# Side-chain changes in a minibinder against a DUF3144 protein

The target is a DUF3144 domain-containing protein from Nitrososphaerota. Its site is a mostly helical, largely hydrophobic surface that includes a few small polar side chains and an adjoining loop.

Target sequence: MNKEISDFIKNHIEMLVSQTKAYQPFIKTAFPAMNMADACMNLIAANAFSVFLSQYAMRMLSPTESDYMEFGTLIAQYVNKINEIFPK

Starting sequence of the 93-residue minibinder: SVKEVIEALKKLKNDSLEKLANAKTPEEVRKVFRDFEETKDELFDELYDELKKEGLDPELILLYLLVQFTQPVYFAVAEKIREVRERLARENS

The two are predicted to dock like this:
Amino acid sequence: MNKEISDFIKNHIEMLVSQTKAYQPFIKTAFPAMNMADACMNLIAANAFSVFLSQYAMRMLSPTESDYMEFGTLIAQYVNKINEIFPK
Amino acid sequence: SVKEVIEALKKLKNDSLEKLANAKTPEEVRKVFRDFEETKDELFDELYDELKKEGLDPELILLYLLVQFTQPVYFAVAEKIREVRERLARENS
Repeated sequence: MNKEISDFIKNHIEMLVSQTKAYQPFIKTAFPAMNMADACMNLIAANAFSVFLSQYAMRMLSPTESDYMEFGTLIAQYVNKINEIFPK
Repeated sequence: SVKEVIEALKKLKNDSLEKLANAKTPEEVRKVFRDFEETKDELFDELYDELKKEGLDPELILLYLLVQFTQPVYFAVAEKIREVRERLARENS
């Protein structure tokens, strides 16, 4: 994955992470049985995936299999951070 | 109204997907992407204002709506670019 793309996605994920406490009332209401950290990670991953696709689309590129796997690795780097924000 | 903007976003998404299905060149794909981005930005700005008027929290709602209305289009752009370039490469070999 191009460093410019990976840096953009990281910055976007950091912004989403900074907003996660605002998501609690929605998640508690809509998914009351779901673990808060897991629900936040799924929301972040879904939004960041759209951004990942947009970064390739704006360059008229298609992600390779390796690019998809690298995106997954980037997402996984934030699991511990979210678990620290929403401990059990 | 929020409902009217949502219907406009649904129409934009569906129209863009249809245009992408019919695109034959990278230039056509680029035009669909740019037209989608411009109209989507305008509609999301309008949606933000309409949500605020109704006393709703626009940040969270827009987070979900952005994924719903953009991800299918962005994925279709990426797949169509690959498809079109592979076809043109075969035709030129």

All structures and effects on binding come from a structure prediction model, so they are presumably reasonable guesses but are not measurements.

The binder lays its third helix along the site, and its second helix adds contacts near target Met60. Each step makes one change to the incumbent, the best design so far, and is compared with it.

## Helix 3 along the core of the site

Serine in place of binder Tyr74 is computed to be strongly unfavorable. The tyrosine rests against target Leu53 and Ser54, whereas the serine variant cannot be placed on the target with confidence. Serine is probably too small to cover this surface, and Tyr74 stays.

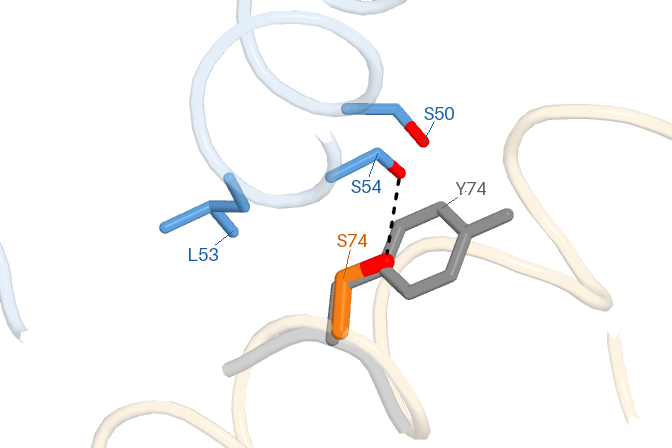
Serine (orange) in place of binder Tyr74 (gray), with target Ser50, Leu53 and Ser54 in blue. Each close-up shows one of several predicted models, with close polar atoms joined by dashes; the text follows the consensus of the predictions, so the two can differ.

Leucine in place of binder Val67 gives a predicted loss. Valine sits against target Ala46 and Asn47, and no reliable arrangement emerges with leucine. The longer side chain may crowd a spot where the helices run close together, and the incumbent is retained.

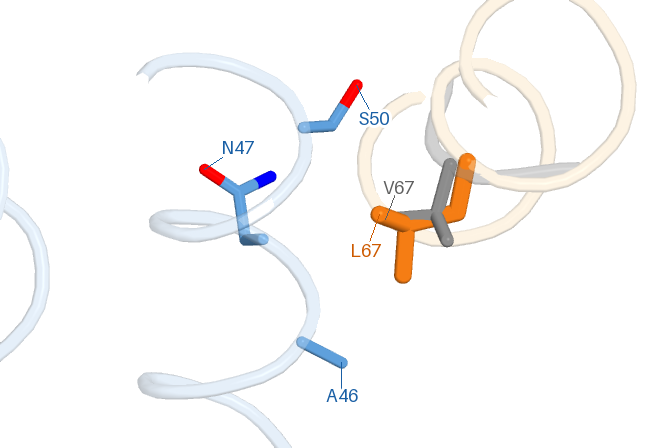
Leucine in place of binder Val67, with target Ala46, Asn47 and Ser50.

Tyrosine in place of binder Ile81 is predicted to be damaging. Isoleucine contacts Met60 in the target's loop. The tyrosine variant has an uncertain binding geometry, so its contacts cannot explain the loss, and the change is dropped.

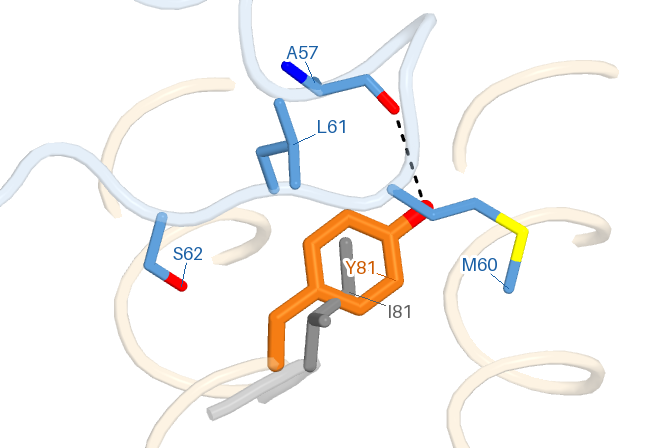
Tyrosine in place of binder Ile81, with target Ala57, Met60, Leu61 and Ser62.

Tyrosine in place of binder Ala78 brings a large predicted loss. Alanine lies against target Ser62 and hydrogen-bonds to it through the backbone, while the variant yields no dependable complex. A large ring probably cannot fit so near the loop, and it is not kept.

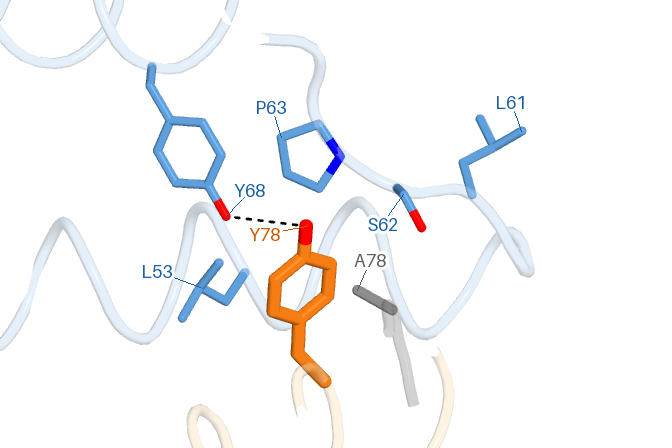
Tyrosine in place of binder Ala78, with target Leu53, Leu61, Ser62, Pro63 and Tyr68.

Phenylalanine in place of binder Tyr74 is computed to be unfavorable, though less so than serine. It preserves the ring that meets target Leu53 and Ser54, yet the binder's placement becomes uncertain. The hydroxyl therefore seems to contribute, although no modelled hydrogen bond to the target accounts for this. The starting design remains the incumbent.

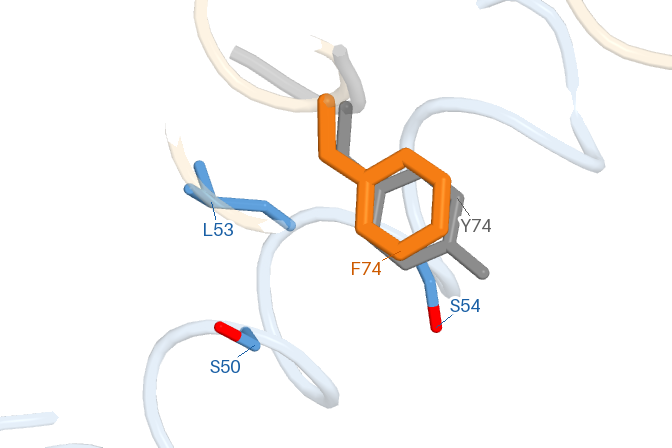
Phenylalanine in place of binder Tyr74, with target Ser50, Leu53 and Ser54.

Threonine in place of binder Gln71 produces a large predicted gain. Glutamine hydrogen-bonds to the backbone of target Ala46 and leans on Phe49 and Ser50. Threonine keeps the Phe49 contact and bonds to Ser50 instead. A short, less flexible side chain with both a methyl and a hydroxyl plausibly suits this mixed patch, and the variant becomes the incumbent.

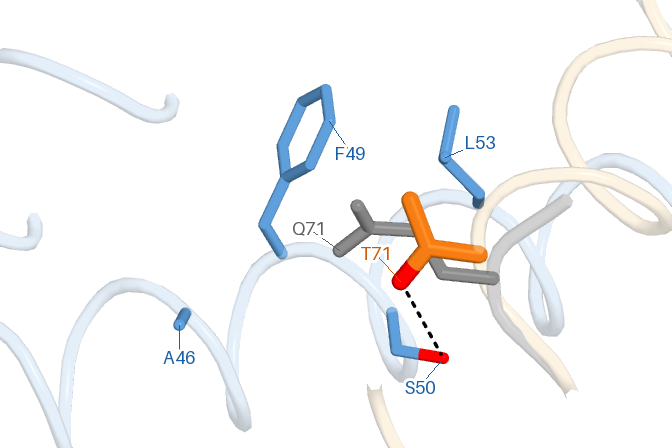
Threonine in place of binder Gln71, with target Ala46, Phe49, Ser50 and Leu53.

Threonine in place of binder Ala78 is predicted to be highly advantageous. It retains alanine's contact and backbone hydrogen bond with target Ser62 and also reaches Tyr56, Ala57 and Pro63, although binder Arg85 stops packing against target Met60. A small branched side chain appears to fill space that alanine leaves empty and tyrosine would overfill. Thr78 is carried forward with Thr71.

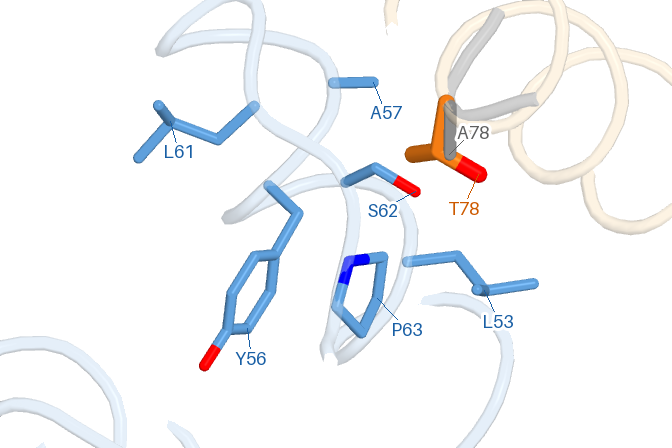
Threonine in place of binder Ala78, with target Tyr56, Ala57, Ser62 and Pro63.

With valine in place of binder Tyr74, the predicted loss is large. Valine still touches target Leu53 and Ser54, but the hydrogen bond between binder Thr70 and target Ser50 disappears. Reaching the same neighbors seems insufficient, perhaps because the broad ring also helps seat the helix. Tyr74 is retained.

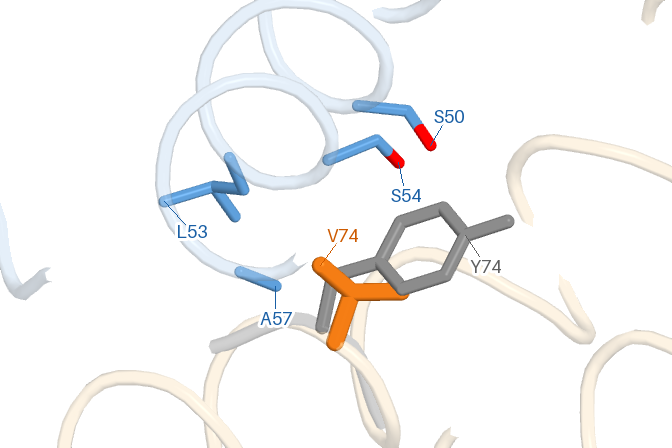
Valine in place of binder Tyr74, with target Ser50, Leu53, Ser54 and Ala57.

Proline in place of binder Val67 is computed to be favorable. Both residues contact target Ala46 and Asn47, but with proline, binder Thr71 gains a backbone hydrogen bond to target Ser50. Proline is compact and often bends a helix, so it may allow a close approach that leucine would obstruct. Pro67 joins the incumbent.

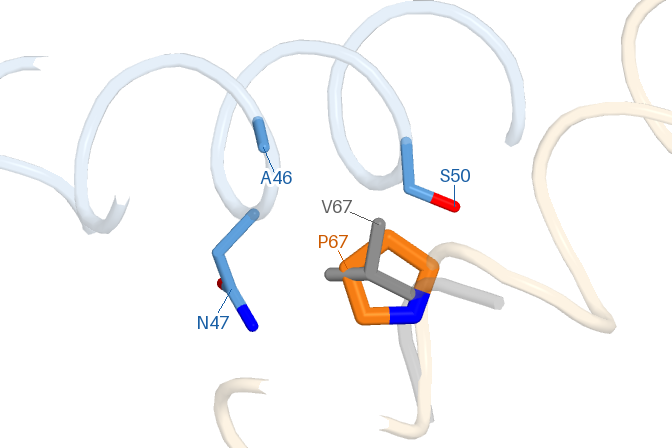
Proline in place of binder Val67, with target Ala46, Asn47 and Ser50.

## Around the loop at target Met60

Glycine in place of binder Phe33, on helix 2, is predicted to be damaging. The ring covers target Ala57, Met58 and Met60, whereas glycine makes no lasting contact, and binder Ile81 also loses touch with target Leu61. Removing this hydrophobic cover is the likely cost, and glycine may loosen the helix too. Phe33 stays.

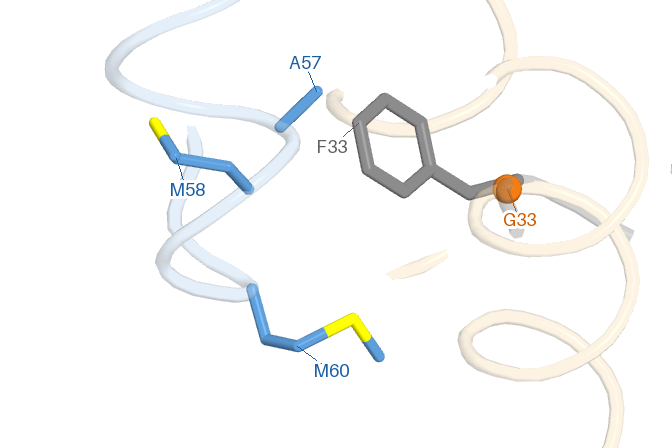
Glycine in place of binder Phe33, with target Ala57, Met58 and Met60.

Leucine in place of binder Pro26, also on helix 2, is computed to be neutral. Proline only grazes target Met60, while leucine settles against it. Several binder residues already contact that methionine, so another may add little, and the incumbent stands.

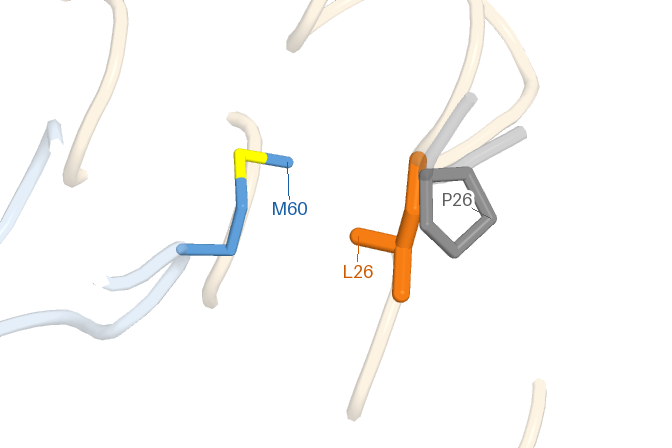
Leucine in place of binder Pro26, with target Met60.

Tyrosine in place of binder Ile81, now made on the current incumbent, is predicted to be tolerated. Isoleucine contacts target Met60 and Leu61. Tyrosine keeps Met60 and exchanges Leu61 for Ala57, hydrogen-bonding to that residue's backbone. The trade appears even and is not adopted. The contrast with the earlier step suggests that a change's effect depends on the rest of the interface.

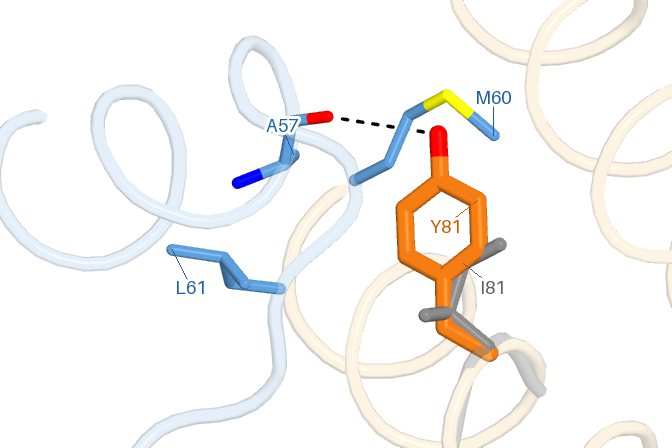
Tyrosine in place of binder Ile81, with target Ala57, Met60 and Leu61.

Isoleucine in place of binder Pro26 gives neither a predicted gain nor a loss. Like leucine, it turns a marginal contact with target Met60 into a fuller one, again suggesting that this residue is sufficiently covered. Pro26 remains.

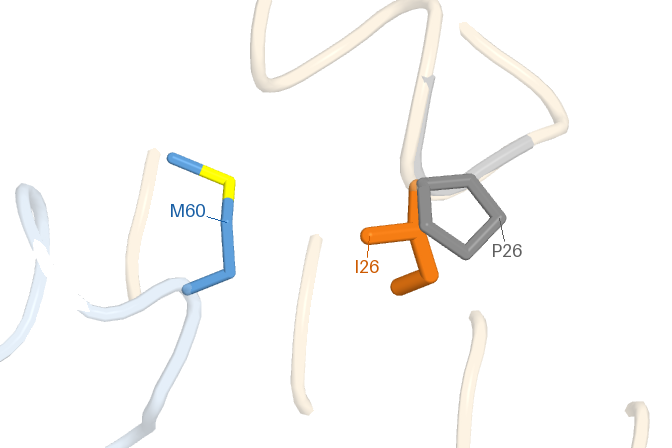
Isoleucine in place of binder Pro26, with target Met60.

## The two ends of the interface

Proline in place of binder Leu60 is predicted to be advantageous. Leucine touches target Ala22, Tyr23 and Phe26, and proline keeps only the two aromatic partners, so the contacts alone do not explain the gain. Proline is often well accommodated near the start of a helix and may present a more rigid surface to those rings. This variant becomes the incumbent.

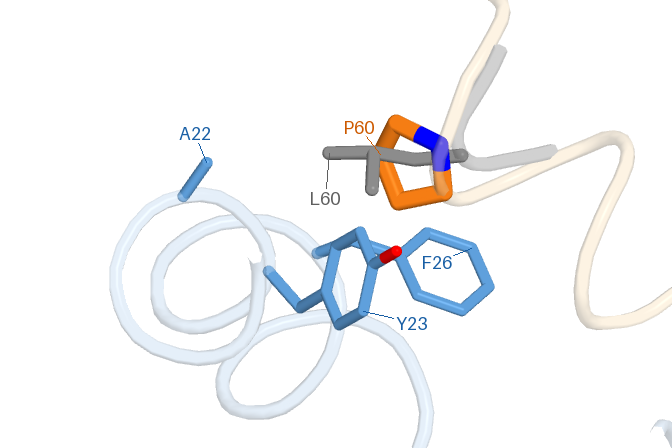
Proline in place of binder Leu60, with target Ala22, Tyr23 and Phe26.

Valine in place of binder Thr78 leaves predicted binding about level. It keeps the contacts with target Tyr56, Ala57, Ser62 and Pro63 and the backbone hydrogen bond to Ser62, although binder Arg82 no longer touches that serine. Valine and threonine have nearly the same shape, which suggests that shape matters more here than the hydroxyl. Thr78 is retained.

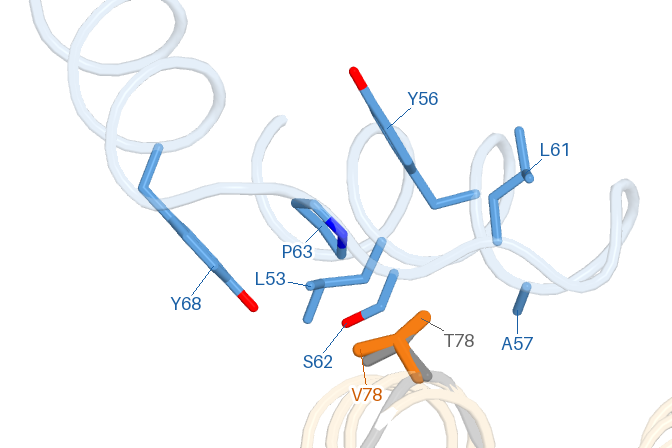
Valine in place of binder Thr78, with target Tyr56, Ala57, Ser62 and Pro63.

Alanine in place of binder Leu63 is predicted to be tolerated. Leucine reaches target Leu16, Tyr23, Leu43 and Asn47, whereas alanine packs only against Tyr23 and forms a backbone hydrogen bond to Asn47. Binder Tyr64 also loses its contact with target Leu43. The new bond may offset the reduced packing, and the incumbent keeps Leu63.

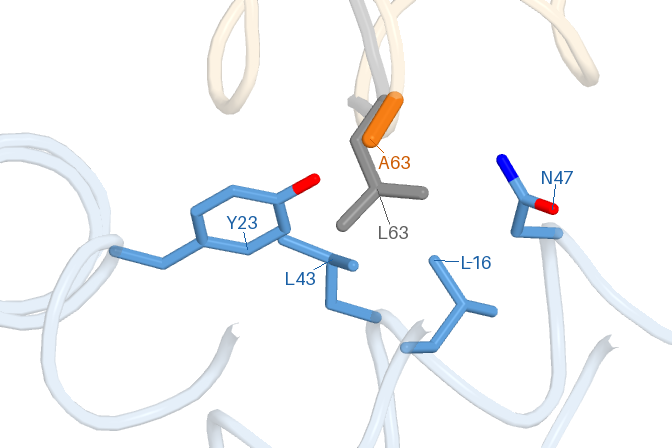
Alanine in place of binder Leu63, with target Leu16, Tyr23, Leu43 and Asn47.

Serine in place of binder Leu66 makes no appreciable computed difference. Leucine has no persistent target contact, and serine merely brushes target Asn47. The position appears peripheral, and the change is not carried forward.

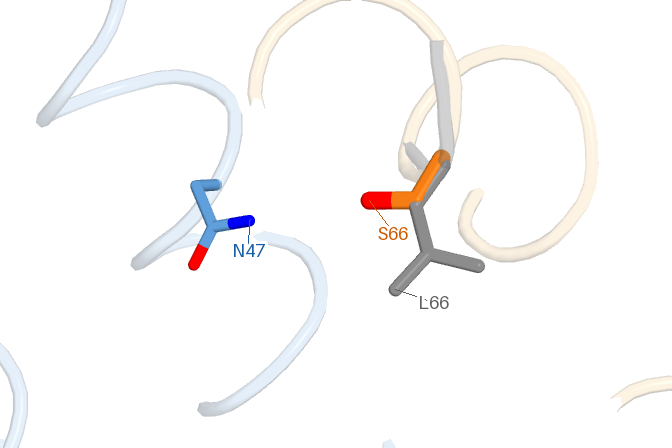
Serine in place of binder Leu66, with target Asn47.

Leucine in place of binder Pro26, repeated with Pro60 now in the binder, is again computed to be neutral. Leucine once more makes fuller contact with target Met60. Elsewhere, binder Tyr74 gains a contact with target Ser50, while binder Thr78 loses its backbone hydrogen bond to target Ser62. These shifts may cancel, and the incumbent is unchanged.

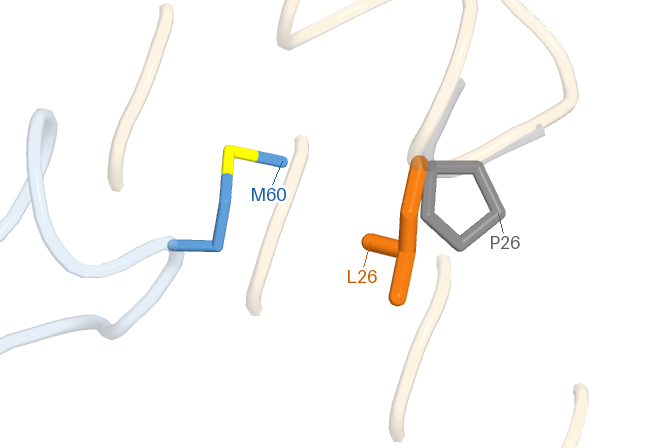
Leucine in place of binder Pro26, beside target Met60.

## The interface as a whole

The best design carries proline in place of Leu60 and of Val67, and threonine in place of Gln71 and of Ala78. It represents a large predicted gain over the start, and its interface is modelled with confidence.

Final sequence: SVKEVIEALKKLKNDSLEKLANAKTPEEVRKVFRDFEETKDELFDELYDELKKEGLDPEPILLYLLPQFTTPVYFAVTEKIREVRERLARENS

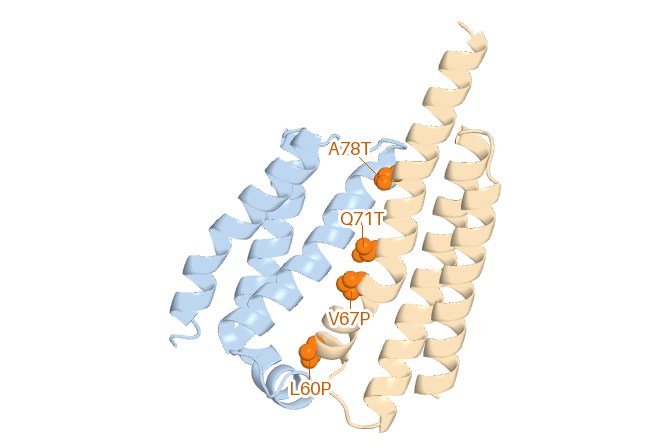
The final complex, with the target in pale blue, the binder in pale orange and the side chains that differ from the start as orange spheres.

The predictions favor a binder whose third helix presents compact side chains around one large aromatic residue. That residue is Tyr74, which lies on target Leu53 and Ser54 and is preferred to phenylalanine and, by a wide margin, to valine or serine. Binder position 71 favors threonine, which joins Thr70 in hydrogen bonding to target Ser50. Position 78 favors a small branched residue, threonine or valine, against target Tyr56, Ala57 and the loop. Proline is preferred at binder position 67, facing target Ala46 and Asn47, and at position 60, facing target Tyr23 and Phe26.

On helix 2, the predictions favor keeping Phe33 over target Ala57, Met58 and Met60. Binder positions 26, 63 and 66 accept the changes tried without benefit, and tyrosine at 81 is at best neutral. The changes to avoid are those that remove the ring at 33, replace the tyrosine at 74, or add too much bulk where the fit appears close, as with leucine at 67 and tyrosine at 78.